The target was kinesin light chain from Autobranchia.

Target sequence: MCYIEQSKGRYANHEKAIEMFLQAHSIAGAKYREGHPDLVDTALALAQAYSSTGSEDGESAAEKYLNECLASCQTLHGPHHPKTLQVQDELARLYIRTDRSQDALSLLRPMLKEKCEVHGDYSEEVSDCHKMIASIYLSQGDLEKSLKAYKKCHGIETLVLGKNHRKTKDTERTMDILMASPGLSSKFVLSKEDELKKRPKFNAIVKPSKQVGGFKPQV

Starting minibinder sequence: SSSSALAAVVLKLLAWLQLGPDSVESVTPNYASRIPAVAEDSDDEEVRSMRAVFEEVIERSDNPRAIALARYVRRQLDSVLRRRRR

Backbone model:
Amino acid sequence: MCYIEQSKGRYANHEKAIEMFLQAHSIAGAKYREGHPDLVDTALALAQAYSSTGSEDGESAAEKYLNECLASCQTLHGPHHPKTLQVQDELARLYIRTDRSQDALSLLRPMLKEKCEVHGDYSEEVSDCHKMIASIYLSQGDLEKSLKAYKKCHGIETLVLGKNHRKTKDTERTMDILMASPGLSSKFVLSKEDELKKRPKFNAIVKPSKQVGGFKPQV
Amino acid sequence: SSSSALAAVVLKLLAWLQLGPDSVESVTPNYASRIPAVAEDSDDEEVRSMRAVFEEVIERSDNPRAIALARYVRRQLDSVLRRRRR
Repeated sequence: MCYIEQSKGRYANHEKAIEMFLQAHSIAGAKYREGHPDLVDTALALAQAYSSTGSEDGESAAEKYLNECLASCQTLHGPHHPKTLQVQDELARLYIRTDRSQDALSLLRPMLKEKCEVHGDYSEEVSDCHKMIASIYLSQGDLEKSLKAYKKCHGIETLVLGKNHRKTKDTERTMDILMASPGLSSKFVLSKEDELKKRPKFNAIVKPSKQVGGFKPQV
Repeated sequence: SSSSALAAVVLKLLAWLQLGPDSVESVTPNYASRIPAVAEDSDDEEVRSMRAVFEEVIERSDNPRAIALARYVRRQLDSVLRRRRR
């Protein structure tokens, strides 16, 4: 562990980092059985290093190691173990950034159930899962489902982390951007029309100009 | 609302910004570099509509990387609109 961390600190070059982690993974593979925690940790490090290259070949290599890691974790630890959930989180993030929304959702929906059982319905882990689901709906152009999921995320973050926490404010800004953008806001406003008494929040807009971003503010 | 290639790229960039810089930073600049090509196939109304999304990011965000990305995208979309006016 210390050796791997020191190697990361010395090698800023992606290729050098990949070579170091390939050696560590090969050594762990020769020494340990499939599913051993050290083998899982080296696979996670390899996946991250390959993803950092930003190339399609790098993401394909990352996916290979993450799938291997997931199969091992499910066998060794089962579906409820934090390590299994950690690998699933990384795989979901890979699917999101490689434009594989269906694969991401298929993974995330069962993950949400597992995280609720392990951490409770009101936990940062559950809110992070809702945020990933919201991101997928946003990338698909389903702005109604995206905003609904962001609202769930924000509600949990407010309860668990507090209204002024960085993550809570980031989620709120995201919701504000989606609702204030002219090309997007008409769909969200129509979805919220049954709450007409909720006027647009001009108090949340710090800029002095009037609320112009909502040409079709609401309704 | 349009299901154009430009809108799809824009919404994905927004989705990635929400996941945090560390999880997607390695791929976001390369993906954003596609904006000029997909914007050429979109009409002026769509380009202006997506430009407005990144104006909101610039105005509302306190994340320097999100602002830098948004300014890059805005510059590329402005370049497309400028070339069409000649």

All structures and binding changes described here came from computational modelling of the interface, and none was measured.

The first step was D62S. The binder's D62, in a loop, formed a salt bridge with target R173 but also lay near the like-charged target D170. The variant's affinity was estimated to be close to that of the starting design, which stayed in place. S62 hydrogen-bonded to R173, so giving up an attraction and a repulsion together may have been an even trade.

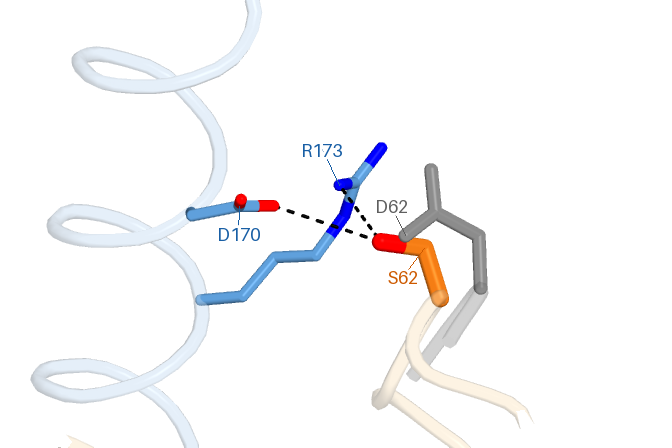
D62S beside target D170 and R173, with the old side chain in gray, the new one in orange and target residues in blue. Throughout, dashed lines are the polar contacts of just the one model drawn; only those that persist from model to model count as bonds in the text.

Next came W16R+R60N. In the binder, W16 of helix 1 packed on target R97, and R60 of helix 3 lay against target D176 and I177. With both substitutions, binding was expected to decrease sharply relative to the starting design. The variant had no reliable modelled pose. Arginine facing R97 could be repelled, and asparagine has less reach than R60, but their effects could not be separated.

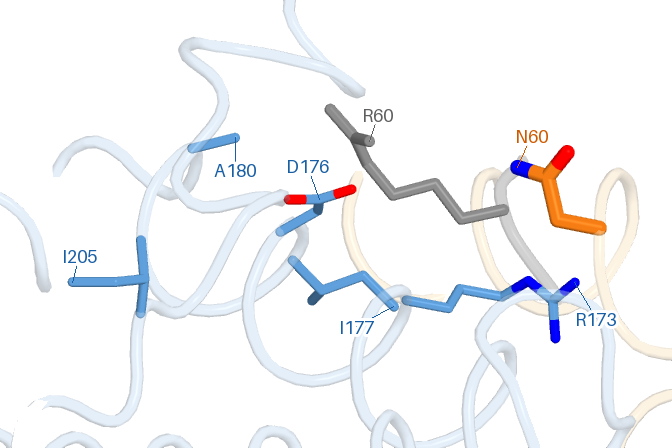
R60N near target R173, D176, I177 and A180.

K12I changed a helix 1 lysine that formed a salt bridge with target D99 and packed on target S139. Predicted affinity was greatly diminished versus the starting design. No dependable pose emerged, but isoleucine cannot pair with a carboxylate, which suggested that the salt bridge was an important anchor.

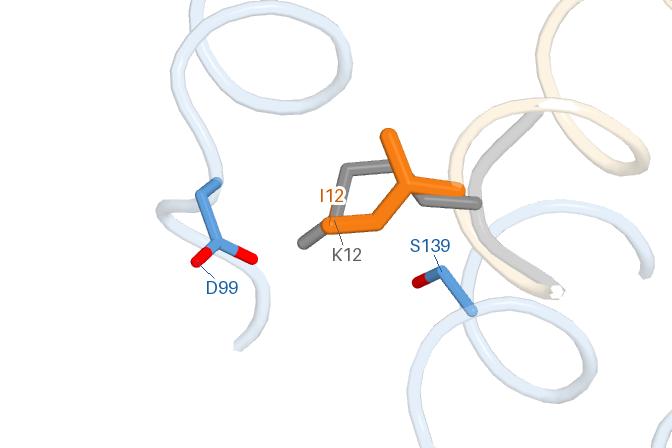
K12I laid onto the earlier pose, with target D99 and S139.

L11N replaced a helix 1 leucine that rested on target L138, L143 and L184. The substitution was predicted to compromise affinity. The binder could not be placed with confidence; a polar amide was probably a poor partner for three leucines.

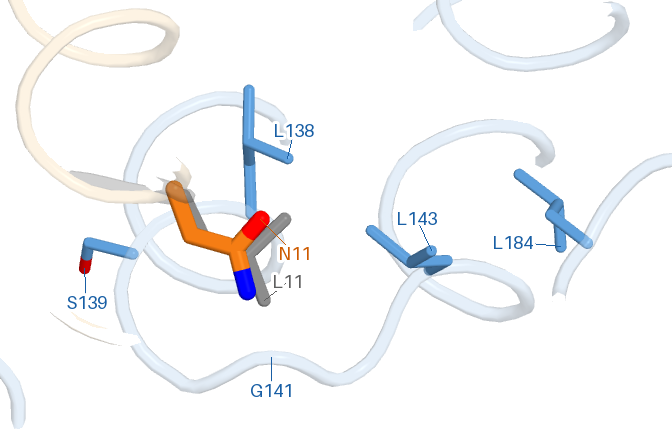
L11N among target L138, L143 and L184.

W16R+R34A paired the replacement of W16, which lay on target R97, with a change at binder R34, a helix 2 residue without steady target contact. Should both be made, the model indicated, recognition of the target would deteriorate. The pose was again uncertain. Both W16R variants had lost ground, consistent with repulsion from R97, although that substitution was never tested alone.

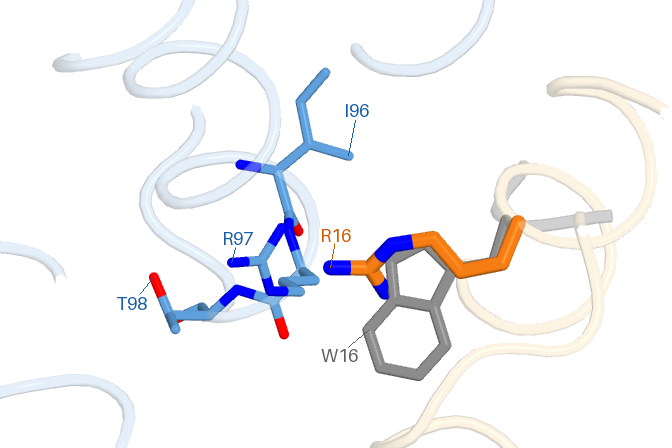
W16R laid onto the earlier pose, with target I96, R97 and T98.

E59Q removed a charge from a helix 3 residue that had no steady contact with the target. For this variant, predicted affinity stayed level, and the starting design was kept. Q59 made no lasting contact either, which probably explained the indifference.

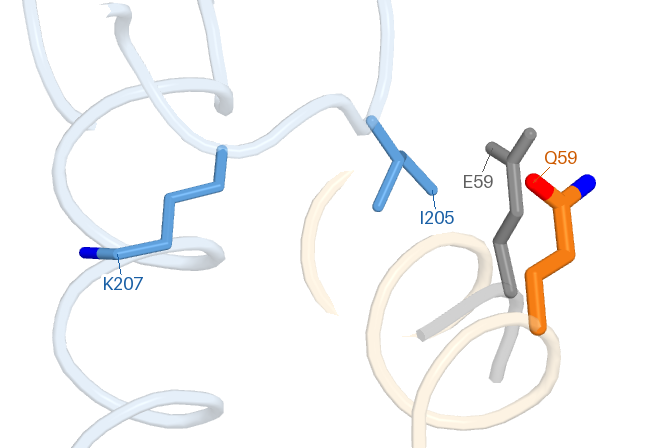
E59Q with target I205 and K207.

S49G+V53G altered helix 3, where S49 grazed target G183 and V53 packed on target L184. The variant's affinity was estimated to be far lower than that of the starting design. No trustworthy pose was found. Two glycines could have loosened the helix, besides removing the valine's nonpolar contact.

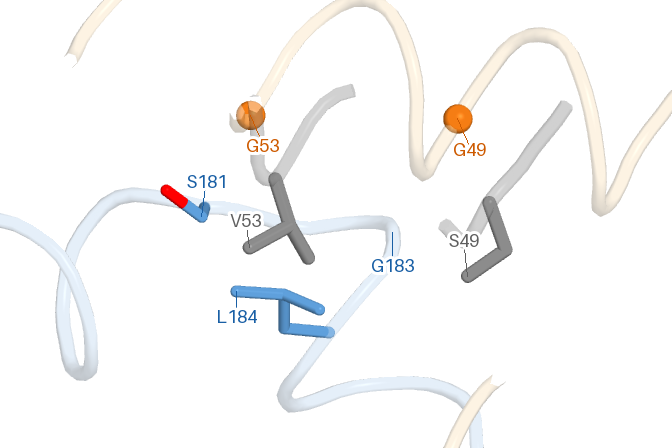
S49G+V53G near target S181, G183 and L184.

The following step was Q18F+E25D. The binder's Q18, in helix 1, packed on target Y150 and T174 and hydrogen-bonded to the latter, while E25 in helix 2 had no steady contact. With this pair, binding was expected to increase, and the variant became the best design so far. F18 packed on target L138, T174, I177 and L178, whereas D25 still made no steady contact. The pose shifted: binder S26 left target S51 and S52, and binder E46 reached target K187. An aromatic ring filling a largely nonpolar pocket was the likeliest explanation, though the substitutions were not tested separately.

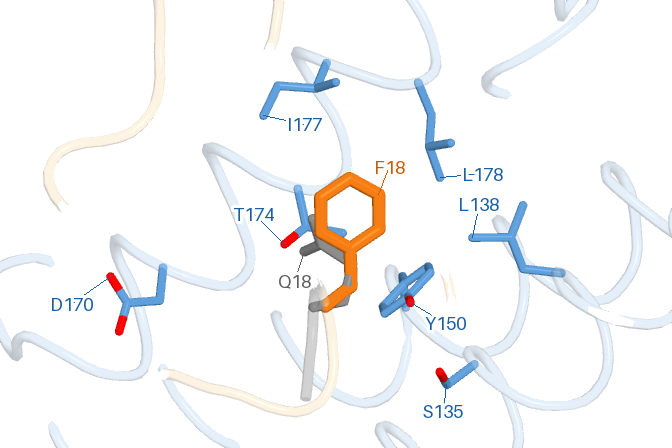
Q18F with target L138, Y150, T174, I177 and L178.

On this new background, V53N+Y72F changed the valine lying on target L184 and a helix 4 tyrosine with no steady contact. Predicted affinity was much diminished versus the best design so far. N53 still touched L184 and hydrogen-bonded to target S181, while F72 remained unengaged. The pose moved, and although binder E56 and R60 gained contacts, binder L11 lost target L138 and E46 lost target K187. The new hydrogen bond apparently did not make up for the disturbed packing.

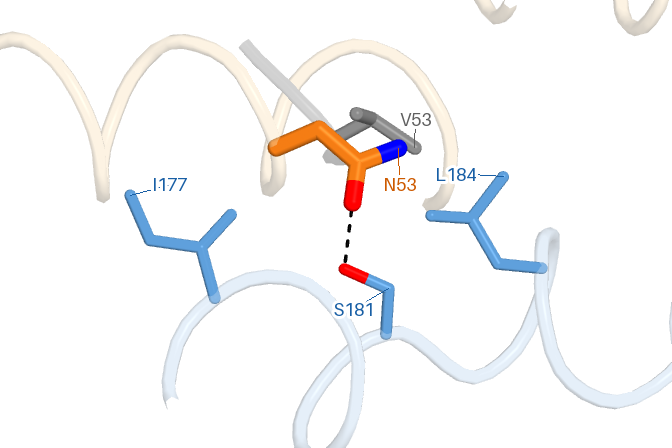
V53N with target I177, S181 and L184.

L11V+V53A shortened two binder side chains: L11, now on target L138, L184 and F188, and V53, also on L184. The pair was predicted to compromise affinity. V11 kept L138 and F188 but lost L184, and A53 only brushed target I177, S181 and L184. Thinner coverage of L184 plausibly outweighed a new contact between binder E56 and I177.

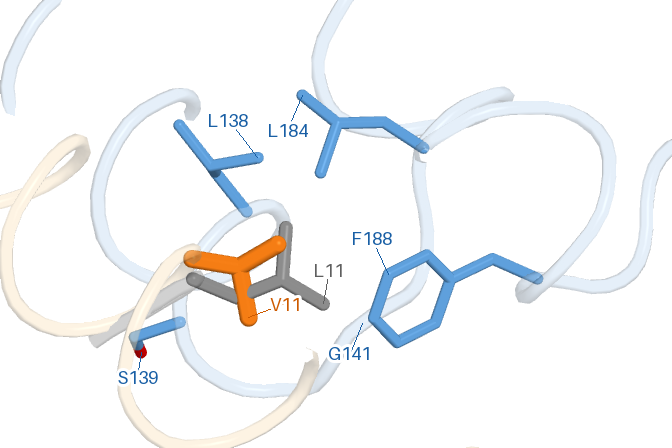
L11V with target L138, L184 and F188.

R60A+L69G trimmed the arginine lying on target D176 and I177, along with a helix 4 leucine that had no steady target contact. If both were made, recognition was predicted to deteriorate. A60 offered only a backbone hydrogen bond to target R173. In the shifted pose, binder E56 gained target I177, but binder L11 lost target L138. Either the missing arginine or a glycine weakening helix 4 could have been responsible.

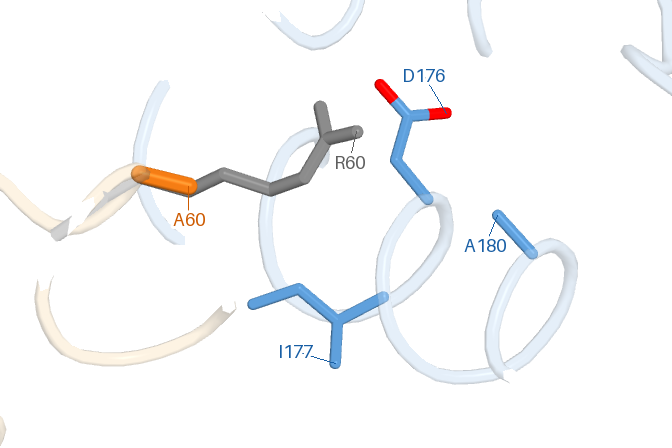
R60A with target D176, I177 and A180.

In L14I+E46V, the original L14 of helix 1 lightly touched target L138 and L184, and E46 of helix 3 formed a salt bridge with target K187. For this variant, computed affinity fell steeply, and no reliable pose remained. Valine could not keep the salt bridge, and both new side chains were beta-branched, a shape that helices tend to disfavor.

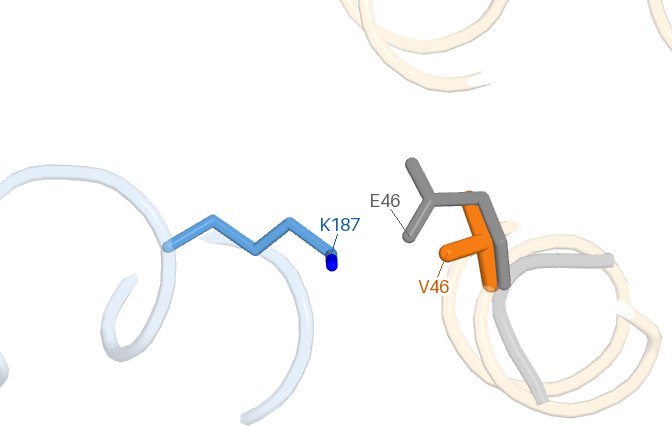
E46V laid onto the earlier pose, with target K187.

L14I+E46S changed the same two binder residues, with serine now replacing the partner of target K187. Its affinity was estimated to be lower than that of the best design so far. I14 just grazed target L138, and S46 scarcely reached K187. Serine seemed less disruptive than valine, but the shared loss could have come from L14I, the missing salt bridge or both.

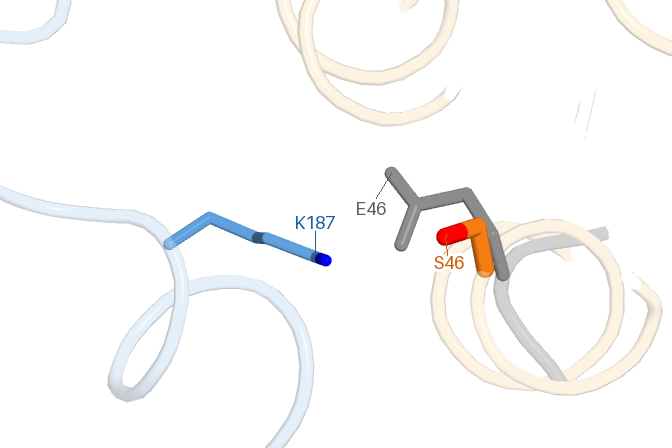
E46S with target K187.

A7Q lengthened a helix 1 alanine that packed on target F188. With this substitution, binding was expected to increase, making Q18F+E25D+A7Q the best design so far. Q7 packed on target L184 and hydrogen-bonded to its backbone, probably thanks to its longer reach and amide tip. Binder L11 lost target F188 and binder E46 lost target K187, so that salt bridge was evidently dispensable here.

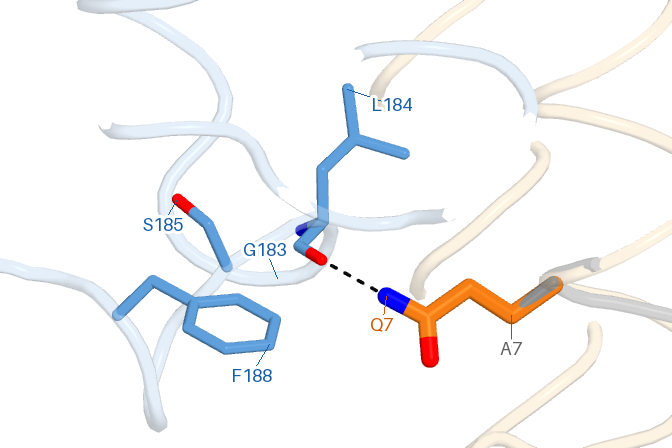
A7Q with target G183, L184, S185 and F188.

L11Y+F18I changed binder L11, on target L138 and L184, and binder F18, on target L138, T174, I177 and L178. Predicted affinity was greatly diminished versus the best design so far. Y11 kept both leucines and added target G141. I18 retained L138 and T174 but traded I177 and L178 for target K131, S135 and Y150. The pose shifted, separating binder Y31 from target D99 and binder M50 from L184. Tyrosine may have been too bulky, or isoleucine too small to fill the pocket.

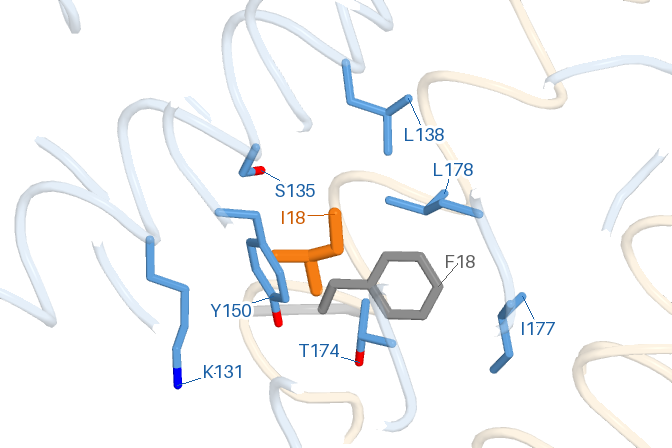
F18I with target K131, S135, L138, Y150, T174, I177 and L178.

W16L+D62G replaced the tryptophan on target R97 and the loop aspartate that paired with target R173 close to target D170. The pair was predicted to boost affinity and was carried forward. L16 packed on target I96 as well as R97, G62 hardly touched R173, and binder Y31 lost its hydrogen bond to the backbone of target D99. Leucine may have fitted the nonpolar surface better. Glycine removed the repulsion from D170, but serine had done so earlier without a gain, and neither new substitution was isolated.

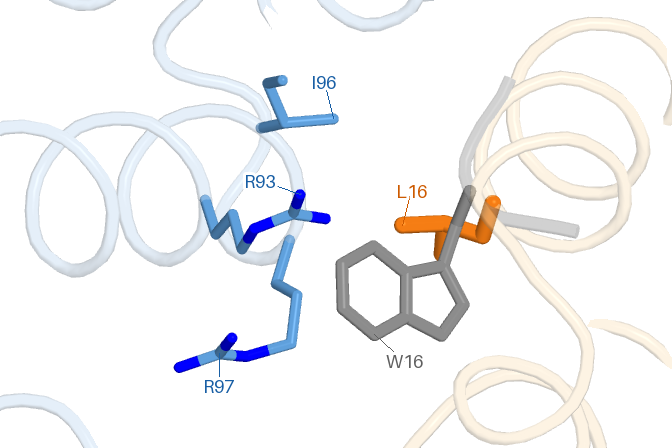
W16L with target R93, I96 and R97.

The best design overall carried A7Q+W16L+Q18F+E25D+D62G. It had a confidently modelled interface and was predicted to bind far better than the starting design.

Final sequence: SSSSALQAVVLKLLALLFLGPDSVDSVTPNYASRIPAVAEDSDDEEVRSMRAVFEEVIERSGNPRAIALARYVRRQLDSVLRRRRR

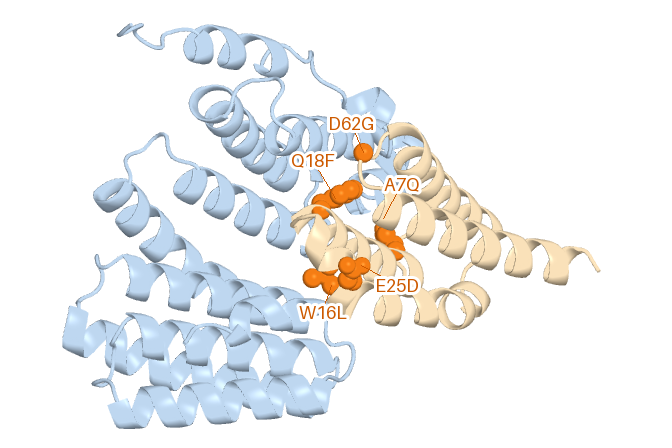
The final complex, with the target in pale blue, the binder in pale orange and side chains that differ from the start as orange spheres.

For this target, the predictions favored a largely nonpolar face on binder helix 1: leucine at 11 against target L184, leucine at 16 against I96 and R97, and phenylalanine at 18 among L138, T174, I177 and L178. Binder A15 and L19, never varied, completed that face around target S135. Lysine at 12 supplied the charge pairing with target D99. Glutamine at 7 helped when introduced, although its contacts were not among those seen in the final model. On helix 3, the predictions favored keeping V53 on target L184 and R60 along target D176 and I177, with binder V57 also covering I177. Binder positions 59 and 62 tolerated losing their negative charge.

The predictions argued against removing the charge at binder position 12 or putting asparagine at 11. With less certainty, because these substitutions came in pairs, they also disfavored arginine at 16, valine or tyrosine at 11, isoleucine at 14 or 18, smaller or polar residues at 53, shorter ones at 60, and glycines within helices.